Engineer: The target is a GNAT family acetyltransferase from Bacillota, or possibly one domain of it: MKFEPIDIKKHRDYIILFRRDSFVVSFGTDEEFGDEEEYLNWIKASASEFPDGFVMAWEDEIPIGQIELTIRKYEGKTIGYTNLYYLIPEKRGLGLGKELHRYALQFFRKHGISEYHLRVSPSNQ

The starting binder is a nanobody, numbered sequentially rather than by an antibody scheme: QVQLQESGGGLVQAGGSLRLSCAASGNTFEINGIGWYRQAPGKEREFVAAIVEEGFTAYADSVKGRFTISRDNAKNTVYLQMNSLKPEDTAVYYCASDGLEYWGQGTQVTVSS

Backbone model:
Amino acid sequence: MKFEPIDIKKHRDYIILFRRDSFVVSFGTDEEFGDEEEYLNWIKASASEFPDGFVMAWEDEIPIGQIELTIRKYEGKTIGYTNLYYLIPEKRGLGLGKELHRYALQFFRKHGISEYHLRVSPSNQ
Amino acid sequence: QVQLQESGGGLVQAGGSLRLSCAASGNTFEINGIGWYRQAPGKEREFVAAIVEEGFTAYADSVKGRFTISRDNAKNTVYLQMNSLKPEDTAVYYCASDGLEYWGQGTQVTVSS
Repeated sequence: MKFEPIDIKKHRDYIILFRRDSFVVSFGTDEEFGDEEEYLNWIKASASEFPDGFVMAWEDEIPIGQIELTIRKYEGKTIGYTNLYYLIPEKRGLGLGKELHRYALQFFRKHGISEYHLRVSPSNQ
Repeated sequence: QVQLQESGGGLVQAGGSLRLSCAASGNTFEINGIGWYRQAPGKEREFVAAIVEEGFTAYADSVKGRFTISRDNAKNTVYLQMNSLKPEDTAVYYCASDGLEYWGQGTQVTVSS
């Protein structure tokens, strides 16, 4: 599994598809999620500071997942946060969620974050 | 540990409005989003609306344009504004965390014709 920064211009459709499918996994709905442009603008703005927090996962040039990580101020502390762990359905239940988790831990350590809140989403079992 | 508590249910005439609240307490860092679900007597529980921490939302087709989900991060509270209510909206409404791990106790909504 290889992680590369999200490229909105090249992979817009995958980015939207993966986030929409994350709602299926998290809430059991395949309905249209909100404003797609608002989401993409949020990625662009958030990734401007930490591009390595917004990555797509690849196998053999095929996109198989997505990770979104932020670093936020909360009550005077700087805290790491996992906004999205996503794997396509075909890659779930294979233990690949541990690789997403390992990437997130490395990212937080790389950026000097000692306090972080990590959640394993159902999509990365 | 996270606790979720619904409030704001009640009896309302068709065409009326109600606002439900889902207050989260405990280790609220464990949750990334809140969904609303409803269950009418003798029916399966169904999805209504969801919102994630970033503010992105989803709605069931049956409630689009009538219901609005929103979030107040400072209060750790998610709201469901229900407008143009119909008798078919009568149900117990539950909030749940993403992944469906934590559930509230439910709040009754009754829409009379």

Where does it sit?

Analyst: Every structure and binding outcome here is computed, not measured. On the target, the site spans helices carrying Phe23, Phe27, Tyr39 and Trp42, a loop from Thr29 to Gly34, and strands carrying Tyr74, Tyr81 and His117, with Arg119 just beyond. The binder's CDR1 faces the strands, CDR2 lies against the helices and loop, and CDR3 meets target Ser26 and Phe27.

Engineer: What do Glu30Gly and Glu54Asn do to the binder?

Analyst: The mutant ranks worse, with no reliable pose. Binder Glu30 has no stable contact to lose, while Glu54 pairs with target Arg19 and hydrogen-bonds to Asn83. Neutral asparagine cannot keep that salt bridge, but neither edit can be blamed alone.

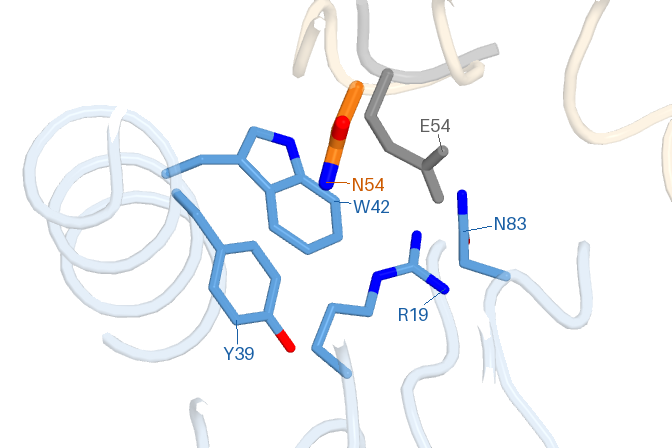
Glu54Asn near target Arg19, Trp42 and Asn83, with the old side chain gray, the new one orange and target residues blue. Each close-up shows one of several predicted models, with close polar atoms joined by dashes; the text follows the consensus of the predictions, so the two can differ.

Engineer: And Ile34Met in CDR1?

Analyst: Predicted affinity is lower, and no pose is trustworthy. The isoleucine only grazes target Phe27, so contacts explain little; it may support the binder's own fold.

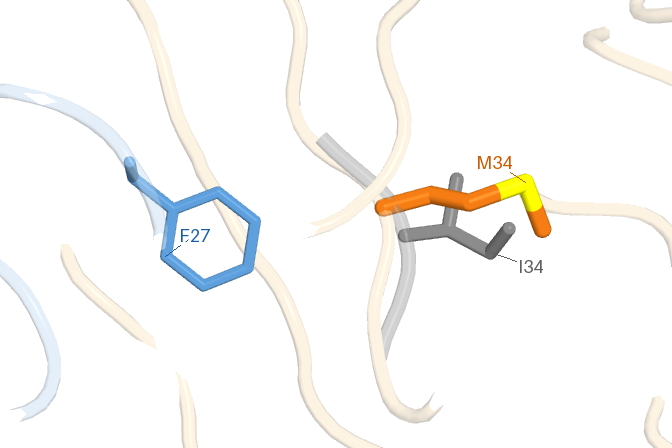
Ile34Met beside target Phe27.

Engineer: What about Phe29Leu, also in CDR1?

Analyst: The modelled interface improves, making this the best design so far. Phenylalanine rests on target Tyr74 and His117; leucine keeps both and adds Ile79 and Tyr81. A smaller, branched side chain seems to settle better against these strands.

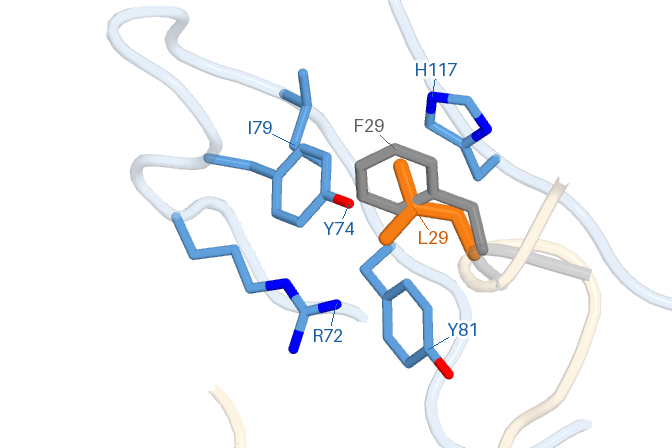
Phe29Leu among target Tyr74, Ile79, Tyr81 and His117.

Engineer: Then Leu29His?

Analyst: It is predicted to bind far worse, without a dependable pose. A polar ring probably suits leucine's largely hydrophobic patch poorly. Leucine stays.

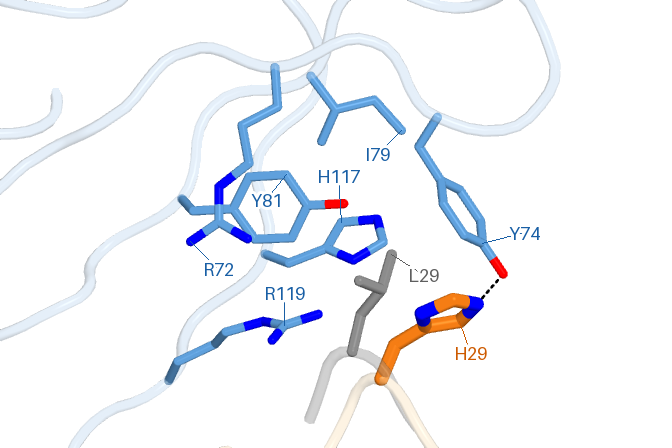
Leu29His near target Tyr74, Ile79, Tyr81 and His117.

Engineer: How about Val52Thr in CDR2 with Asp98Ala in CDR3?

Analyst: The pair ranks better and is carried forward. Threonine, shaped like valine but more polar, keeps target Phe23 and trades Phe27 for Phe33. Alanine stays on target Phe27 but gives up the salt bridge to Arg119, which binder Glu53 takes over. The credit cannot be divided.

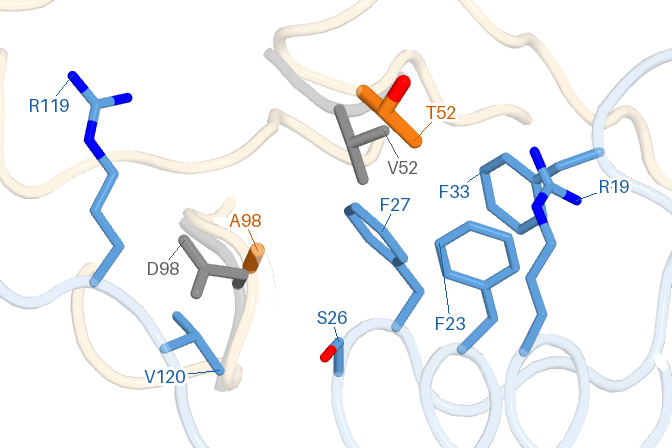
Asp98Ala and Val52Thr with target Phe23, Phe27, Phe33 and Arg119.

Engineer: What happens with Phe56Pro, Ala58Val and Tyr59Phe in CDR2?

Analyst: The modelled interface deteriorates sharply. Binder Phe56 lies against target Phe33, Glu38, Tyr39 and Trp42, whereas proline reaches only Phe23 and Tyr39. Val58 also leaves target Phe33, and position 59 stays peripheral. Lost aromatic packing is a plausible cause.

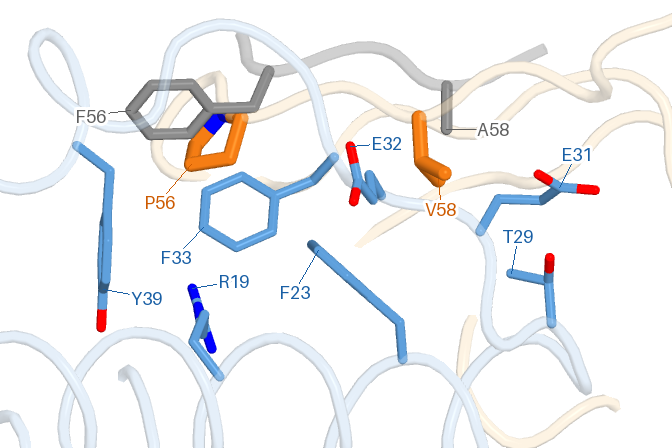
Phe56Pro and Ala58Val near target Phe23, Glu31, Phe33 and Tyr39.

Engineer: And Thr52Ser, Ser97Phe and Leu100Tyr?

Analyst: Predicted affinity is much lower. Ser52, lacking threonine's methyl, loses target Phe33. Neither new CDR3 ring finds a lasting partner, so Leu100's contact with target Phe27 goes unreplaced.

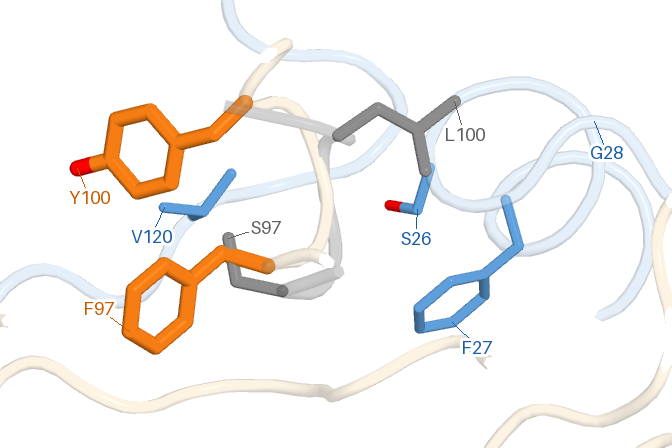
Leu100Tyr and Ser97Phe near target Ser26 and Phe27.

Engineer: What about Thr28Ile, Glu54Pro and Ala98Asp?

Analyst: This mutant is predicted to bind better and becomes the best design so far. The restored Asp98 holds target Arg119 by a salt bridge and a backbone hydrogen bond. Pro54 keeps target Trp42 but drops the bond to Asn83, and Ile28 merely brushes Tyr74. Binder Ile31 and Asn32 gain hydrogen bonds to target Tyr81 and the Thr82 backbone, respectively. No edit is isolated, though Asp98's return suggests that Thr52 drove the earlier gain.

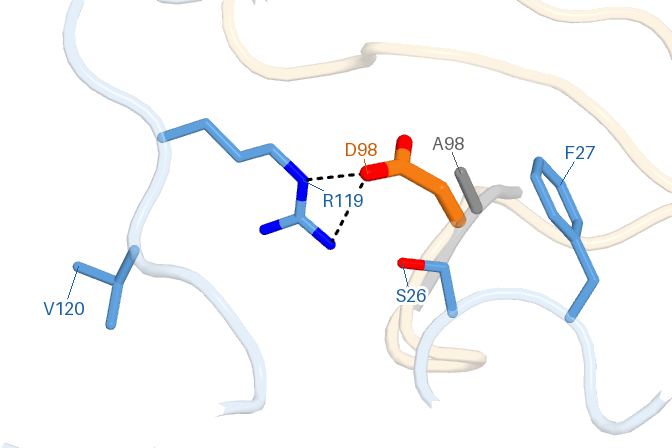
Ala98Asp with target Ser26, Phe27 and Arg119.

Engineer: How do Phe56Arg, Ala58Tyr and Tyr59Lys fare?

Analyst: They rank far worse, and no convincing pose emerges. Charged arginine replaces a ring nestled among target aromatics, and tyrosine may crowd the spot where Ala58 meets target Phe33.

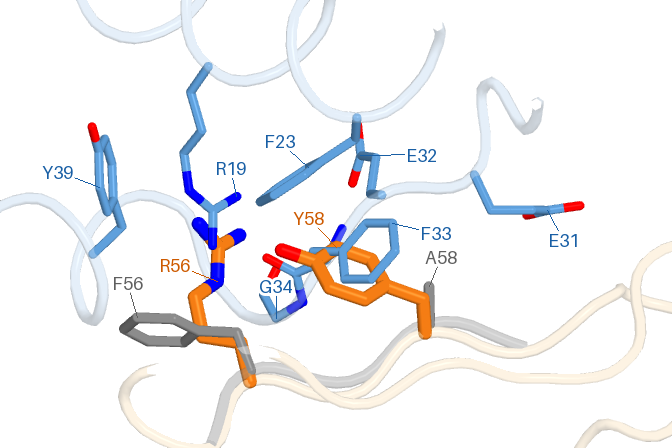
Phe56Arg and Ala58Tyr, laid onto the earlier design's pose, near target Phe23, Phe33 and Tyr39.

Engineer: And Pro54Ala with Tyr59Lys?

Analyst: That is predicted to impair binding. Alanine still touches target Trp42, and lysine gains a backbone hydrogen bond to Glu31 and contact with Glu32. However, binder Ala50 and Thr52 lose target Phe33. Without proline's rigidity, CDR2 may sit differently.

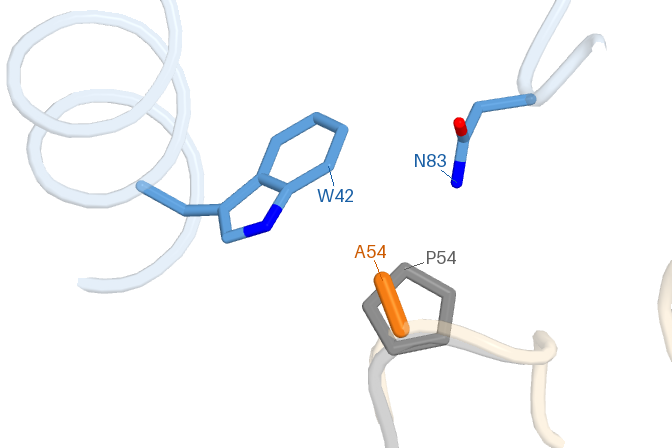
Pro54Ala beside target Trp42 and Asn83.

Engineer: What does Thr57Ile do alone?

Analyst: The mutant ranks much worse. The backbone hydrogen bond to target Gly34 survives, but binder Ala50 and Thr52 lose target Phe33, and Phe56 loses Glu38. Threonine's small, polar side chain may help shape CDR2.

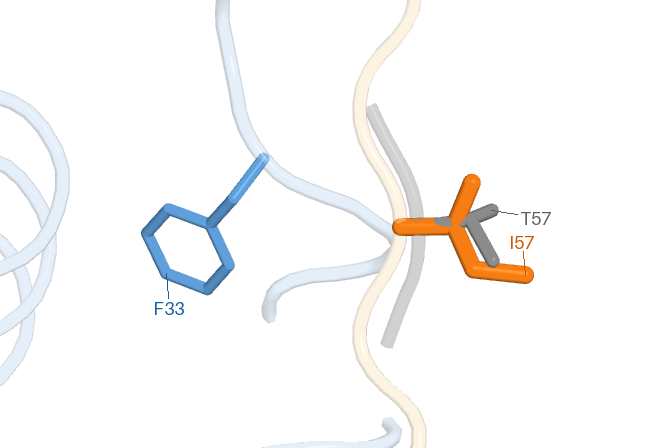
Thr57Ile near target Phe33.

Engineer: What about Ile51Leu, Phe56Ile and Asp98Glu?

Analyst: Predicted affinity is lower. Ile56 shifts toward target Arg19 and Phe23, giving up Glu38 and Trp42. The longer Glu98 hydrogen-bonds to target Ser26 but loses the Arg119 salt bridge. Position 51 only skims target Phe27 either way.

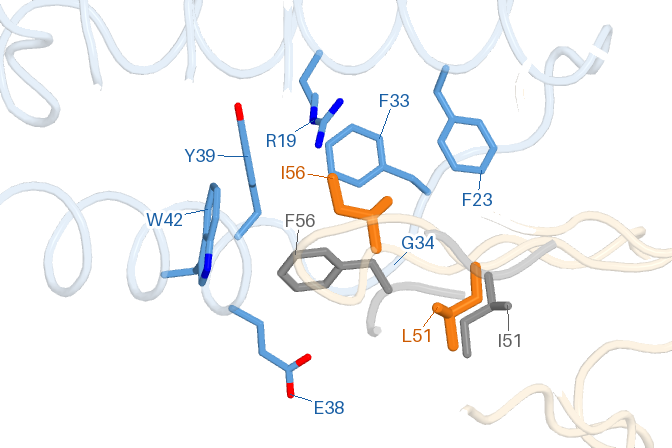
Phe56Ile and Ile51Leu with target Phe23, Phe33, Tyr39 and Trp42.

Engineer: And Thr57Phe?

Analyst: The modelled interface deteriorates greatly. The backbone bond holds and the ring adds contact with target Gly34, yet binder Ala50 and Thr52 again leave target Phe33. As with isoleucine, a larger hydrophobic group seems to disturb its neighbours.

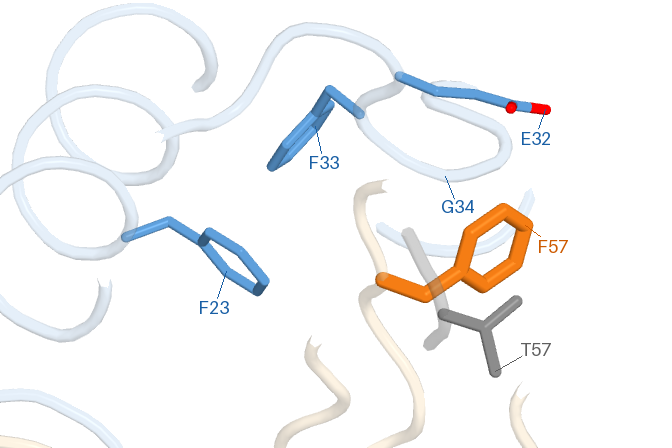
Thr57Phe near target Glu32, Phe33 and Gly34.

Engineer: How about Phe56His, Ala58Trp and Tyr59Lys?

Analyst: Together they are predicted to bind far worse. Histidine keeps target Tyr39 and Trp42 but not Phe33 or Glu38, and Lys59 adds little. Tryptophan spreads over target Phe23, Glu31 and Phe33, perhaps displacing binder Ala50 and Thr52, which lose Phe33.

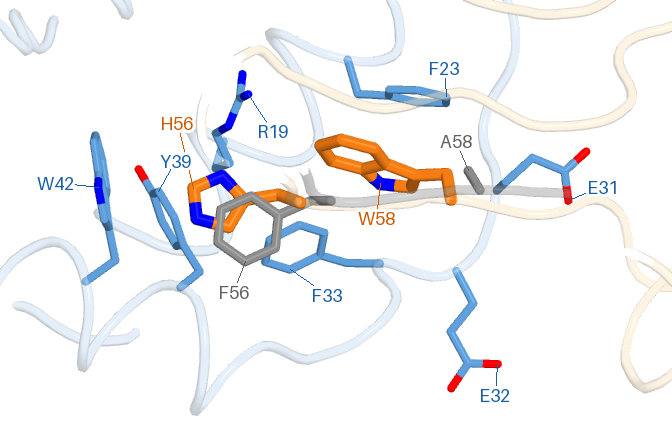
Phe56His and Ala58Trp among target Phe23, Phe33, Tyr39 and Trp42.

Engineer: And Ile34Val with Phe56Asp?

Analyst: Predicted affinity is far lower. Aspartate forms a salt bridge with target Arg19 but abandons Glu38, Tyr39 and Trp42, apparently a poor exchange. Val34 remains marginal to target Phe27, though it could matter within the binder.

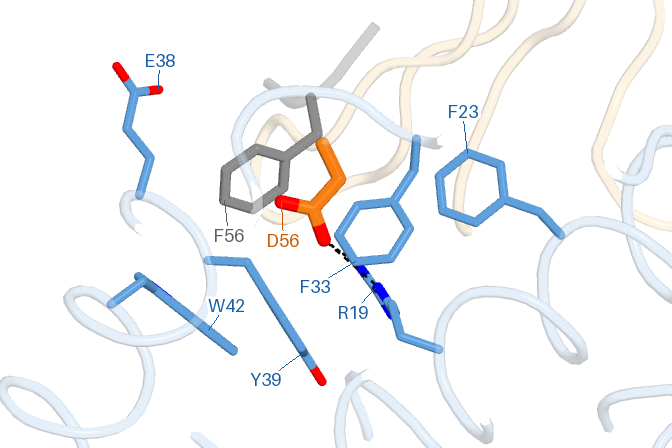
Phe56Asp with target Arg19, Phe33, Tyr39 and Trp42.

Engineer: What comes of Glu30Asp and Pro54Glu?

Analyst: The mutant ranks about the same, so the best design so far stands. Glu54 pairs with target Arg19 and bonds to Asn83, while Asp30 stays at the fringe. Binder Asn32 loses target Thr82, and Ala50 and Thr52 lose Phe33, so gains and losses may cancel.

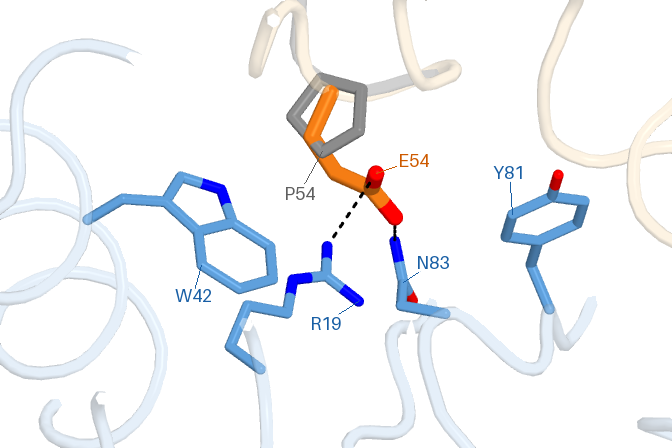
Pro54Glu near target Arg19, Trp42 and Asn83.

Engineer: What about Asn32Ile, Ile34Ala and Phe56Tyr?

Analyst: They rank far worse, with no credible pose. Isoleucine lacks the amide with which Asn32 can bond to target Tyr81 and Thr82. Alanine may leave a cavity in the binder, and tyrosine brings a hydroxyl into the target's aromatic patch. Any could be responsible.

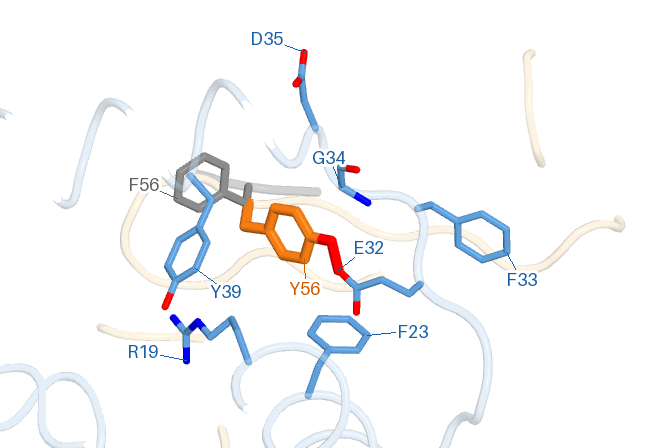
Phe56Tyr near target Phe23, Phe33 and Tyr39.

Engineer: And Ala50Met in CDR2?

Analyst: It is predicted to impair binding severely. Alanine sits against target Phe27 and Phe33; methionine keeps Phe27 but swaps Phe33 for Phe23. Binder Thr52 and Phe56 lose target Phe33 too, suggesting there is little room here.

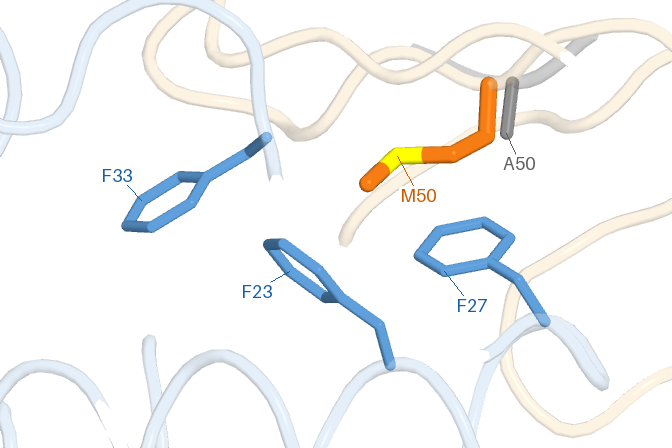
Ala50Met among target Phe23, Phe27 and Phe33.

Engineer: How do Leu29Ile, Thr52Ile and Ala58Leu do?

Analyst: The modelled interface deteriorates markedly. Ile29 keeps leucine's partners and adds target Tyr81, but Ile52 and Leu58 both leave target Phe33, and binder Glu53 loses its bond to target Asn83. Bulk in CDR2 is the likelier cause.

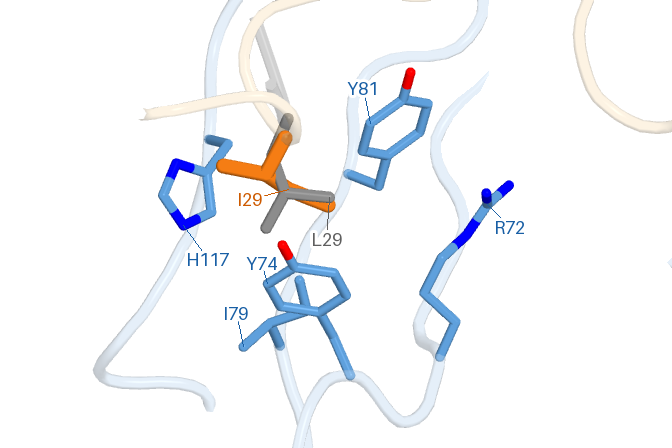
Leu29Ile with target Tyr74, Ile79, Tyr81 and His117.

Engineer: Which design is best overall?

Analyst: The one carrying Thr28Ile, Phe29Leu, Val52Thr and Glu54Pro. It ranks far better than the start, although its predicted interface is only moderately confident.

Its sequence is: QVQLQESGGGLVQAGGSLRLSCAASGNILEINGIGWYRQAPGKEREFVAAITEPGFTAYADSVKGRFTISRDNAKNTVYLQMNSLKPEDTAVYYCASDGLEYWGQGTQVTVSS

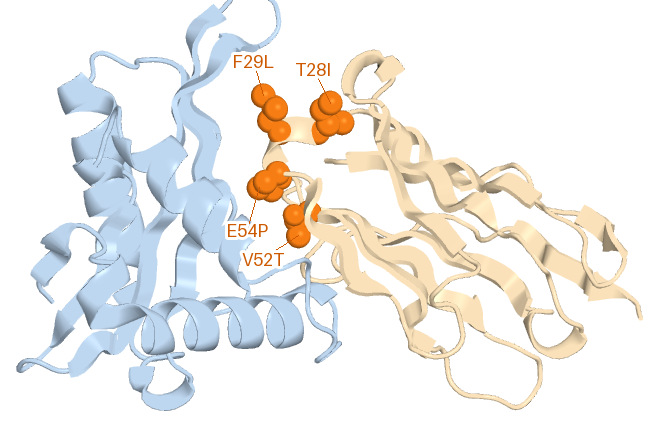
The whole final complex, target pale blue and binder pale orange, with side chains that differ from the start as orange spheres.

Engineer: So what does this target want from a binder?

Analyst: The predictions favor a close fit around its aromatic residues. In CDR2, that means small side chains, Ala50, Thr52 and Ala58, against target Phe33 and its neighbours, with Phe56 reaching target Tyr39 and Trp42. Every mutant replacing Phe56 ranks worse, though all carry other edits. Position 57 favors threonine, while 54 accommodates proline or glutamate.

In CDR1, the predictions favor Leu29 against target Tyr74, Ile79 and His117, with Asn32 bonding to the target's strand. In CDR3, Asp98 pairs with target Arg119, although alanine there is tolerated in one mutant.

They disfavor histidine at binder position 29, methionine at 34, and extra bulk at 50, 57 and probably 58. New salt bridges or added contacts do not seem to repay the loss of that aromatic packing.